Designing a minibinder for a DjlA N-terminal domain protein

How can a small protein cover a surface where oily and polar side chains sit side by side? This mostly helical site mixes leucines, alanines and other nonpolar residues with glutamines, asparagines and lysines. Burying the first kind is generally favorable, while burying the second costs hydrogen bonds to water that need replacing. The target is a co-chaperone DjlA N-terminal domain-containing protein from Hyphomonadaceae, possibly just one domain of it. Every structure and change in binding here comes from computation, not measurement.

Target sequence: MSDVQIIFTPTTTEKATTPLDLDEIARDFQSNTDWNIPEAYMCLILSAAFADGELAAEEKQEIAALVMRSRTMKRLDQSELAKVNATVNERLHSRPNGLAEACSSIPVDMRLSVFAHCVDIVLADGELRQSEADFLNRITSMLRLDADKAKQVLTVVMLKNRY

Starting binder, 71 residues: SIYEAIRRFLLSFDFEGVYESAREEIRSLDREERRRAREFALDVLRDMRRYGPGFFRERIRLLERLAEELA

The predicted pose of the binder on its target:
């Protein structure tokens, strides 16, 4: 007989404590900014990509892949996506506090998930530069993340990308 | 798919790479597939021109070129 330890259970048997419906998350979360959820999400993704001022080829490909696969962004048609991307680019150019505004506009339930995407981007070429580490520290603070959970995310992504 | 390749114009900062990848994908398209892909490219062009003509300027130029190649 196998001595397999049961560590994981299907998500359908877990207590539903975190909403999976993005419409429900948006309805239950309010912010005092003019950022909608896709705009705020894209802002963090782009800020991670430009954290050291220059995009490596791996980071360029990762941005497109993340947005195309993301549950948050998948819901947008091409018109909505063009509008979001153009709007976020303009705000990042014109608003010194744009990143902080976007961070406060991310629903609490989504914050660790978007942080994980940012980590994936900054680690795309296998290195974490000082400017990228500074960026992650800043958004950990602005998103008000639990530091231990943020560190666990970094550890897992570093391990995932090591090989 | 050609549709994913065209949609990537909206998001990628590797404009030439996205264009060249899309060019490879159109080589295998039949006439009807080319027509549908061109219609989608024109839709994406319309959105880029509407929402961010300056921001999308290089993407617009390359996608216009792809649309001509799909004709």
């Amino acid at each position: 007989m196998s001595d397999v330890q049961i560590i994981f259970t299907p998500t359908t048997t877990e207590k539903a404590t975190t909403p999976l419906d993005l419409d429900e998350i948006a309805r239950d979360f309010q912010s005092n900014t003019d950022w909608n959820i896709p705009e705020a999400y894209m802002c963090l993704i782009l800020s991670a990509a430009f954290a050291d001022g220059e995009l490596a080829a791996e980071e360029k490909q990762e941005i497109a892949a993340l947005v195309m696969r993301s549950r948050t962004m998948k819901r947008l048609d091409q018109s909505e996506l063009a509008k979001v991307n153009a709007t976020v680019n303009e705000r990042l150019h014109s608003r010194p506090n744009g990143l902080a505004e976007a961070c406060s506009s991310i629903p609490v339930d989504m914050r660790l998930s978007v942080f994980a995407h940012c980590v994936d981007i900054v680690l795309a070429d296998g290195e974490l530069r000082q400017s990228e580490a500074d960026f992650l520290n800043r958004i950990t603070s602005m998103l008000r993340l639990d530091a231990d959970k943020a560190k666990q995310v970094l550890t897992v992504v570093m391990l995932k990308n090591r090989y | 798919s050609i549709y994913e390749a065209i949609r990537r114009f909206l998001l990628s900062f590797d404009f030439e790479g996205v264009y060249e990848s899309a060019r490879e994908e159109i080589r295998s398209l039949d006439r009807e597939e080319r027509r549908r892909a061109r219609e989608f490219a024109l839709d994406v062009l319309r959105d880029m021109r509407r929402y961010g003509p300056g921001f999308f300027r290089e993407r617009i130029r390359l996608l216009e070129r792809l649309a001509e190649e799909l004709a």

Edits are always to the binder, and target residues are identified as such. The starting binder is the first best design so far.

1. Q: Does F40->T + D47->G cost anything in binding to the target? A: Yes, a large loss is predicted. Both residues sit in binder helix 3, where F40 packs against target Q78 and D47 hydrogen-bonds to the side chain and backbone of target S79. The variant has no reliable pose. Threonine offers less surface and glycine has no side chain to bond with, so either edit could be responsible.

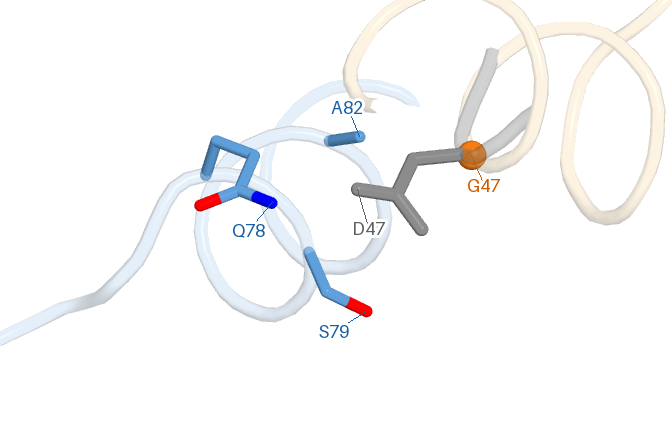
D47->G overlaid on the earlier design's pose near target Q78, S79 and A82, with the old side chain gray, the new one orange and target residues blue. The close-ups each come from a single predicted structure, whose polar contacts are dashed; the discussion ignores those that don't recur across predictions.

2. Q: True or false: with F40->I + G52->A, the binder holds the target less well than the best design so far. A: True, it is predicted to bind far less well, and its placement is uncertain. Isoleucine lacks the flat ring that F40 lays against target Q78. G52, in a loop, only grazes target A86, but glycine allows backbone turns that alanine may resist.

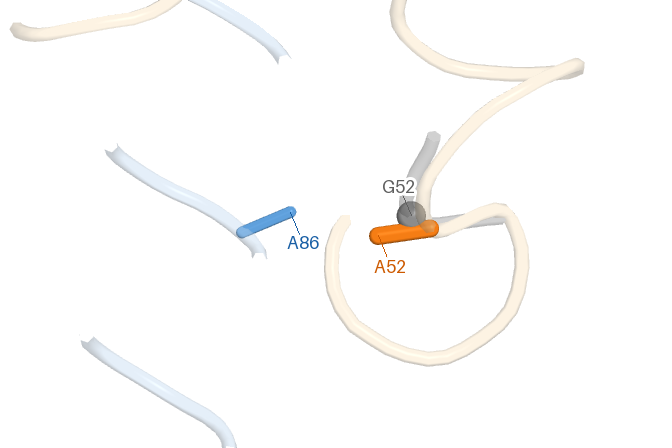
G52->A overlaid on the earlier design's pose beside target A86.

3. Q: How is binding affected by E4->F + R7->M + R8->Y + D47->L? A: Very negatively, in a prediction that settles on no dependable pose. The three helix 1 residues have no lasting target contact beforehand. Leucine at 47 cannot form aspartate's side-chain hydrogen bonds to target S79, a likely cause, though three new hydrophobic residues may also matter.

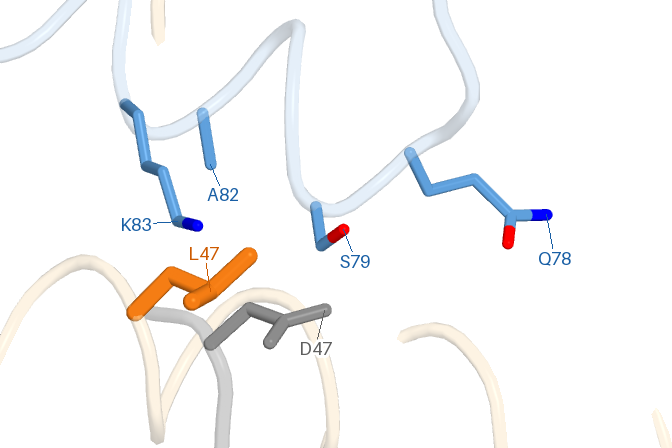
D47->L with target Q78, S79, A82 and K83.

4. Q: Would R8->Q + S12->N + V18->T + D43->E hurt the binder's grip? A: No, the predicted grip improves, and this becomes the best design so far. Positions 8 and 12 previously make no stable contact. Now Q8 in helix 1 brushes target A64 and M68, while N12 in the following loop brushes target K60 and A64. T18 stays off the interface, and E43 grazes target Q78 as D43 does. The neutral amides may extend the interface a little, but no edit is isolated.

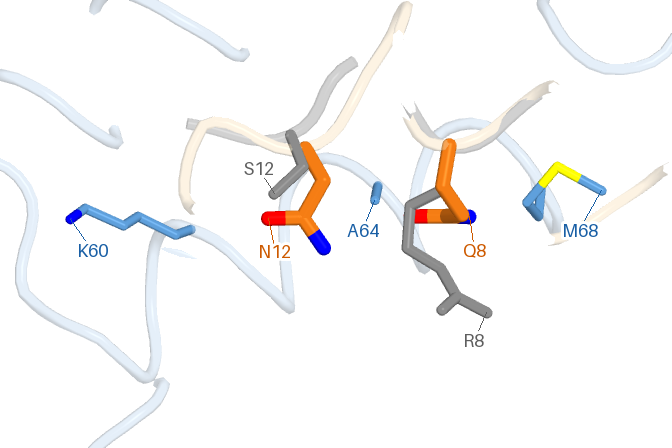
S12->N and R8->Q with target K60, A64 and M68.

5. Q: Does the L10->I + V44->A variant gain or lose affinity? A: It gains predicted affinity, and both edits are carried forward. I10 in helix 1 keeps leucine's packing against target Q78, L81 and A82. Its backbone also hydrogen-bonds to target N85, a bond present at the start but absent after variant 4. In helix 3, the smaller A44 only skims target Q78, where valine packs. Together they may let the helices settle more comfortably.

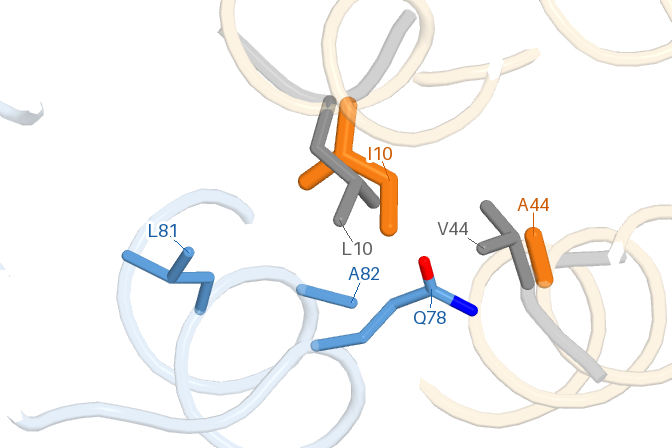
L10->I and V44->A with target Q78, L81 and A82.

6. Q: Would S21->R + F55->L outcompete the best design so far? A: No, it is expected to lose by a wide margin, with no trustworthy pose. F55 in helix 4 lies against target N85, A86 and N89, and leucine may cover these small and amide-bearing residues less well than a flat ring. S21 in helix 2 has no regular target contact, though arginine there could disturb the binder itself.

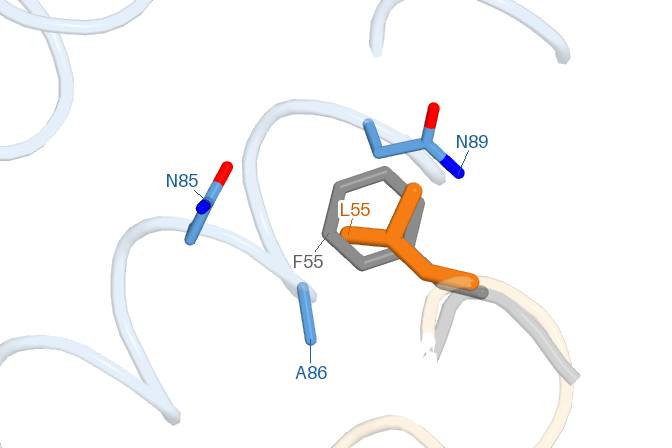
F55->L overlaid on the earlier design's pose near target N85, A86 and N89.

7. Q: Is there a binding cost to F13->L + F55->L? A: Yes, the predicted cost is heavy, and no clear pose emerges. The binder's loop residue F13 nestles against target L46, L55, K60 and I63, a largely hydrophobic patch. Both edits keep an oily side chain but remove a ring, which suggests that size and shape matter as well as hydrophobicity.

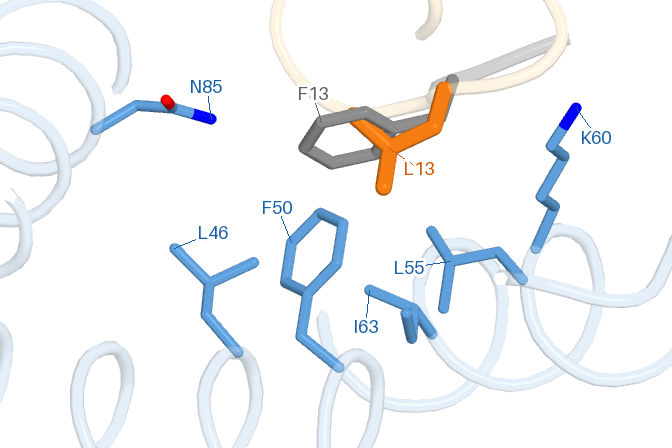
F13->L with target L46, F50, L55, K60, I63 and N85.

8. Q: True or false: I10->V + F13->D + F40->G + F55->W leaves the binder worse at binding. A: True, far worse by prediction, and the complex cannot be modelled reliably. Valine shortens the side chain facing target L81, aspartate brings charge to the oily patch around target L46, glycine removes the ring on target Q78, and tryptophan adds bulk near target N85. With so much changed, this says little about any one edit.

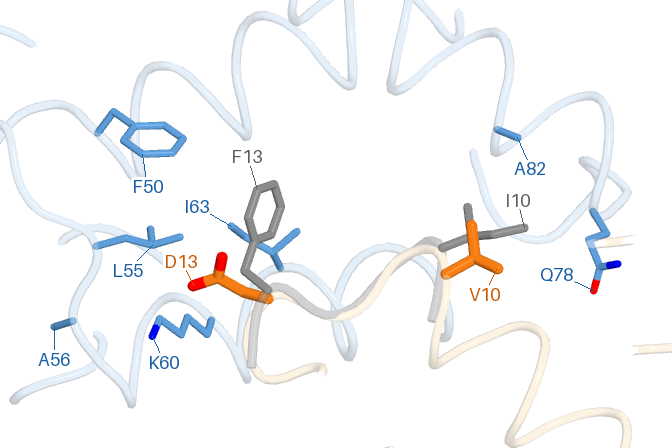
F13->D and I10->V overlaid on the earlier design's pose near target F50, L55, A56, K60, I63, Q78 and A82.

9. Q: What does F13->L + S21->R do to binding? A: Predicted binding falls sharply, and the pose is unresolved. Binder F55 is intact here, so its loss is not needed for such a drop. Poorer filling of the patch at target L46 and I63 is a plausible cause, although S21->R also appears in variant 6 and cannot be cleared.

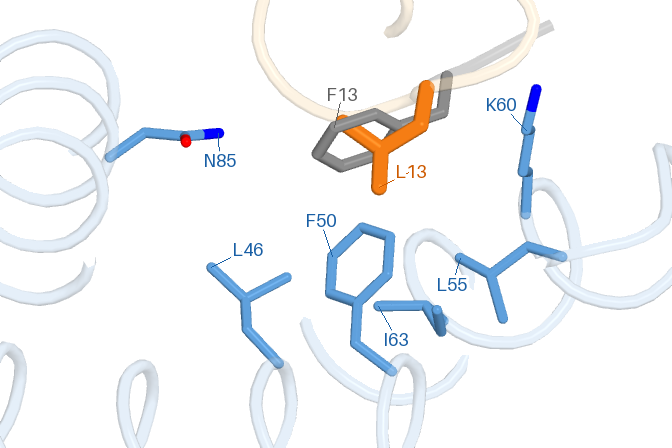
F13->L among target L46, F50, L55, K60, I63 and N85.

10. Q: Would Q8->M + L42->E + F55->L + R65->E weaken the binder's hold? A: Yes, severely in the prediction, which gives no convincing pose. Q8 has only light contact with target A64 and M68, and binder L42 and R65 have none that persists. The ring against target N85, A86 and N89 is again missing, but the new glutamates might also unsettle helices 3 and 4.

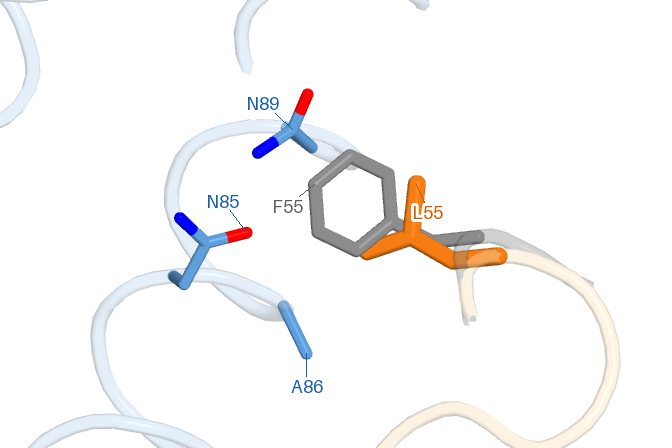
F55->L with target N85, A86 and N89.

11. Q: Is affinity gained or lost with D47->P + F55->M? A: Much of the predicted affinity is lost, along with any well-defined pose. Proline gives up the hydrogen bond to target S79 and is likely to distort helix 3. Methionine offers target N85, A86 and N89 a flexible chain in place of a rigid ring.

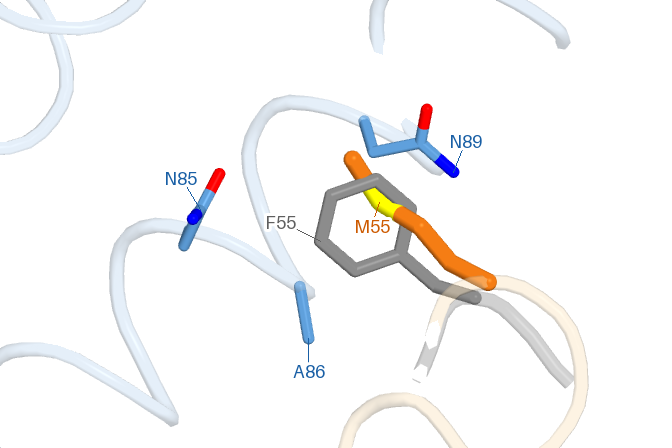
F55->M overlaid on the earlier design's pose near target N85, A86 and N89.

12. Q: Would I10->L + F55->Y beat the best design so far for the target? A: Plausibly not; they look evenly matched in the prediction, and the edits are not kept. L10 packs against the same target residues as isoleucine but lacks the backbone hydrogen bond to target N85. Y55 keeps the ring contacts and adds its own hydrogen bond to that asparagine. The effects may cancel, or both may be small.

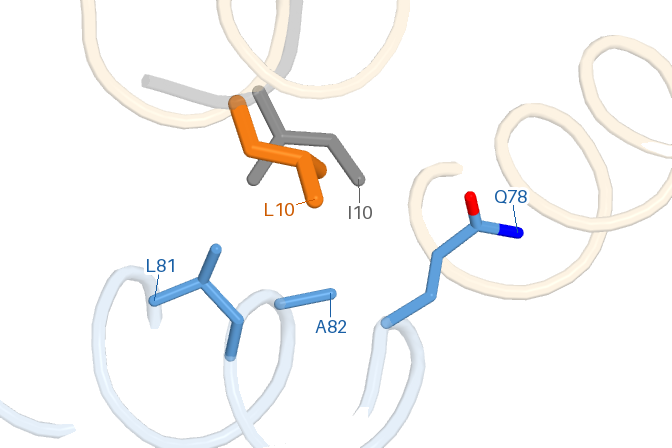
I10->L with target Q78, L81 and A82.

13. Q: Does E4->D + E43->M cost any binding? A: Yes, predicted binding is weaker. E4 in helix 1 packs against target M68, which the shorter aspartate scarcely reaches. M43 grazes target Q78 just as glutamate does. The backbone hydrogen bond from I10 to target N85 also disappears, so helix 1 may be seated less well.

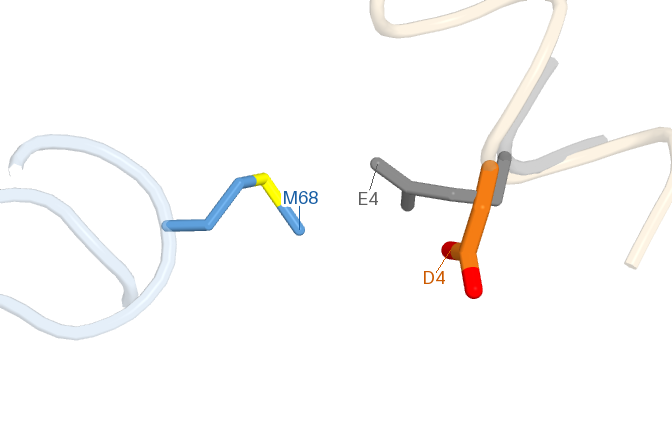
E4->D with target M68.

14. Q: True or false: with D47->E + Y51->H + F55->A + R61->A, the binder no longer binds as well. A: True, the predicted decline is steep, and the pose is in doubt. Glutamate keeps the charge at 47 but may overreach target S79. Histidine shrinks the helix 3 ring resting on target A82 and K83, and alanine removes the ring at 55. R61 makes no consistent contact, leaving the other three as likelier causes.

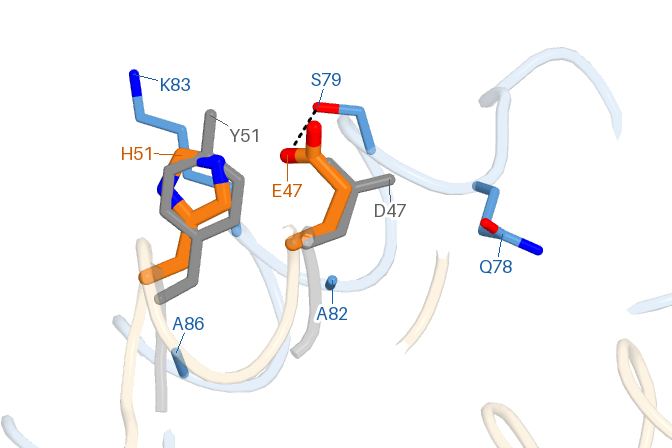
Y51->H and D47->E with target Q78, S79, A82, K83 and A86.

15. Q: How does binding respond to I10->Y + F13->L? A: It is predicted to become far weaker. Y10 retains target Q78, A82 and the backbone bond to target N85, but loses target L81. L13 keeps target K60 and picks up F50 while losing the target's L46, L55 and I63. Binder D14 gains contact with target A57. The new contacts apparently fail to replace the lost hydrophobic packing.

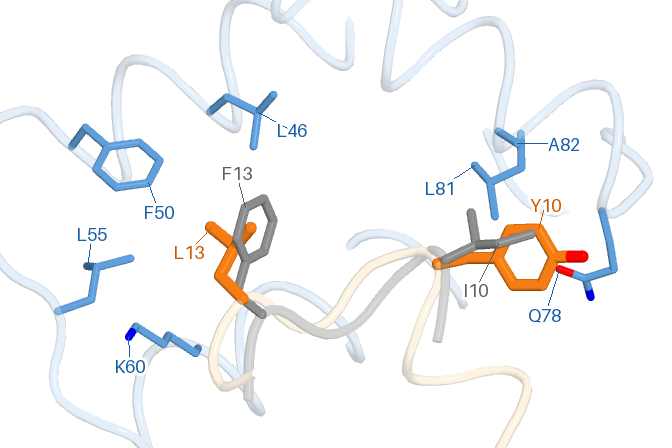
I10->Y and F13->L with target L46, F50, L55, K60, Q78, L81 and A82.

16. Q: Would F13->L + D47->A + F55->L + R61->A hurt the grip on the target? A: Yes, the modelled grip is much weaker, with no secure placement. The variant removes the ring near target L46, the hydrogen bond to target S79 and the ring near target N89 all at once. Their separate costs, and any from R61->A, cannot be told apart.

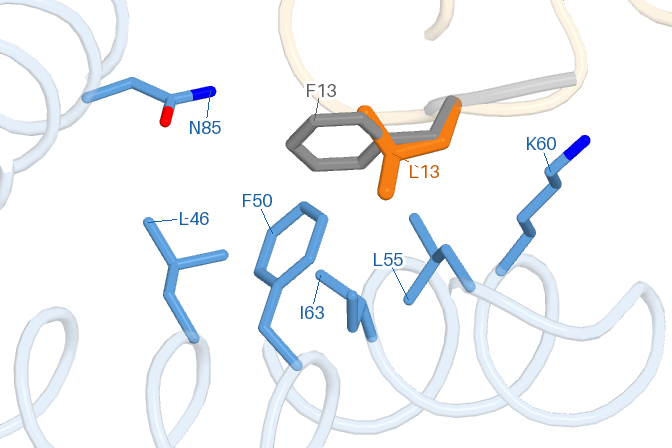
F13->L overlaid on the earlier design's pose near target L46, F50, L55, K60, I63 and N85.

17. Q: Does N12->G + E39->R raise or lower affinity? A: It lowers predicted affinity. N12 packs against target A64 in the best design so far, and glycine loses that contact. Position 39 in helix 3 stays off the interface. Binder F13 gains target A64 and the L11 backbone bonds to target N85, but D47 loses its hydrogen bond to target S79. A more flexible loop may let the binder shift.

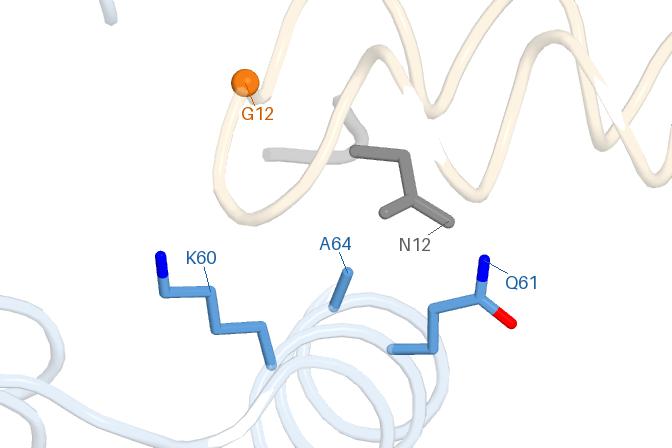
N12->G with target K60, Q61 and A64.

18. Q: Would E43->D + F56->Y outcompete the best design so far? A: Yes, it is predicted to, and both edits are kept. F56 in helix 4 packs against target A82. Tyrosine preserves that contact, reaches target A86 and hydrogen-bonds to the backbone of target A82, presumably through its hydroxyl. D43 still just skims target Q78, while D47 gains a hydrogen bond to it. The added bonds may explain the gain, though neither edit is tested alone.

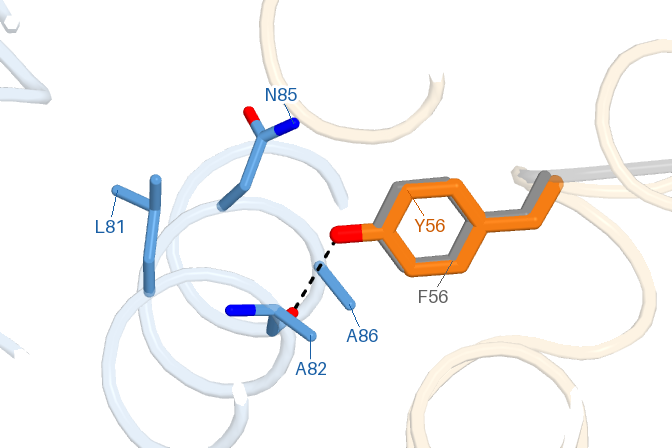
F56->Y with target L81, A82, N85 and A86.

19. Q: Does D47->A + Y56->F carry a cost in binding? A: Yes, a large one is predicted, and no reliable pose remains. Alanine cannot make D47's hydrogen bonds to target Q78 and S79, and phenylalanine lacks the hydroxyl for the backbone of target A82. Since earlier designs accommodate F56, losing D47 is probably the greater harm.

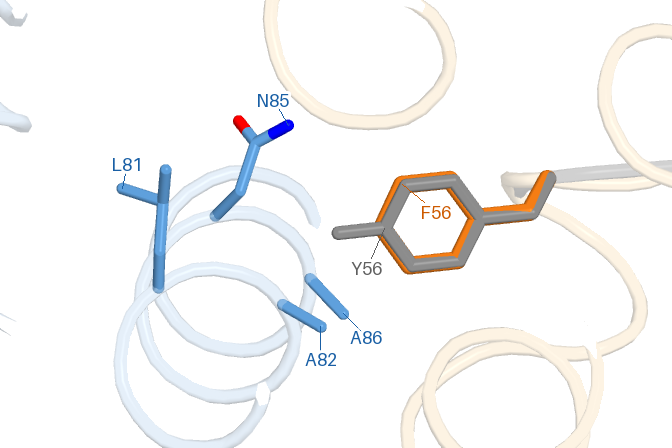
Y56->F overlaid on the earlier design's pose near target L81, A82, N85 and A86.

The best design overall is variant 18, which has a confidently modelled interface and is predicted to bind far better than the start. It carries R8->Q + L10->I + S12->N + V18->T + V44->A + F56->Y, with position 43 back at its original aspartate.

Final binder: SIYEAIRQFILNFDFEGTYESAREEIRSLDREERRRAREFALDALRDMRRYGPGFYRERIRLLERLAEELA

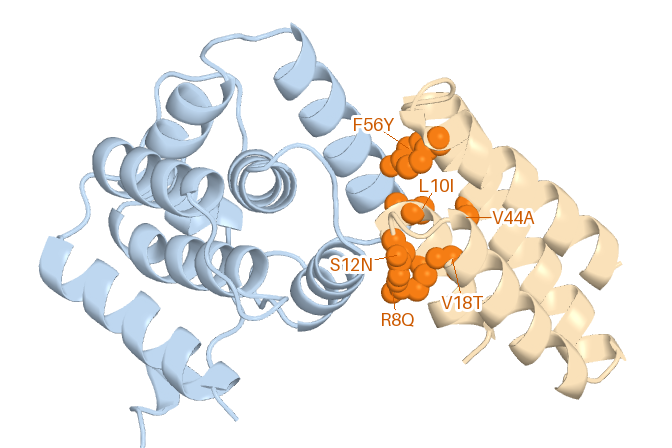
The whole final complex, with the target pale blue, the binder pale orange and side chains that differ from the start as orange spheres.

What does this target want from a binder? Edits always come in groups, so each preference is an inference. The predictions favor hydrophobic packing in the binder's first helix and loop: isoleucine or leucine at 10 against target Q78, L81 and A82, L11 against target A64, V67, M68 and L81, and phenylalanine at 13 against target L46, L55, K60 and I63. Nearby, E4 and N12 add contacts with target M68 and A64, respectively.

Along the target helix from Q78 to N89, the predictions favor aromatic rings and well-placed hydrogen bonds. Binder F40 meets target Q78, Y51 meets target A82 and K83, and phenylalanine or tyrosine at 55 covers target N85, A86 and N89. Tyrosine at 56 bonds to the backbone of target A82, and aspartate at 47 bonds to target Q78 and S79.

The predictions argue against replacing D47, even with glutamate, and against trading the rings at 13, 40 or 55 for non-aromatic side chains. Every variant containing such an edit is computed to bind far worse.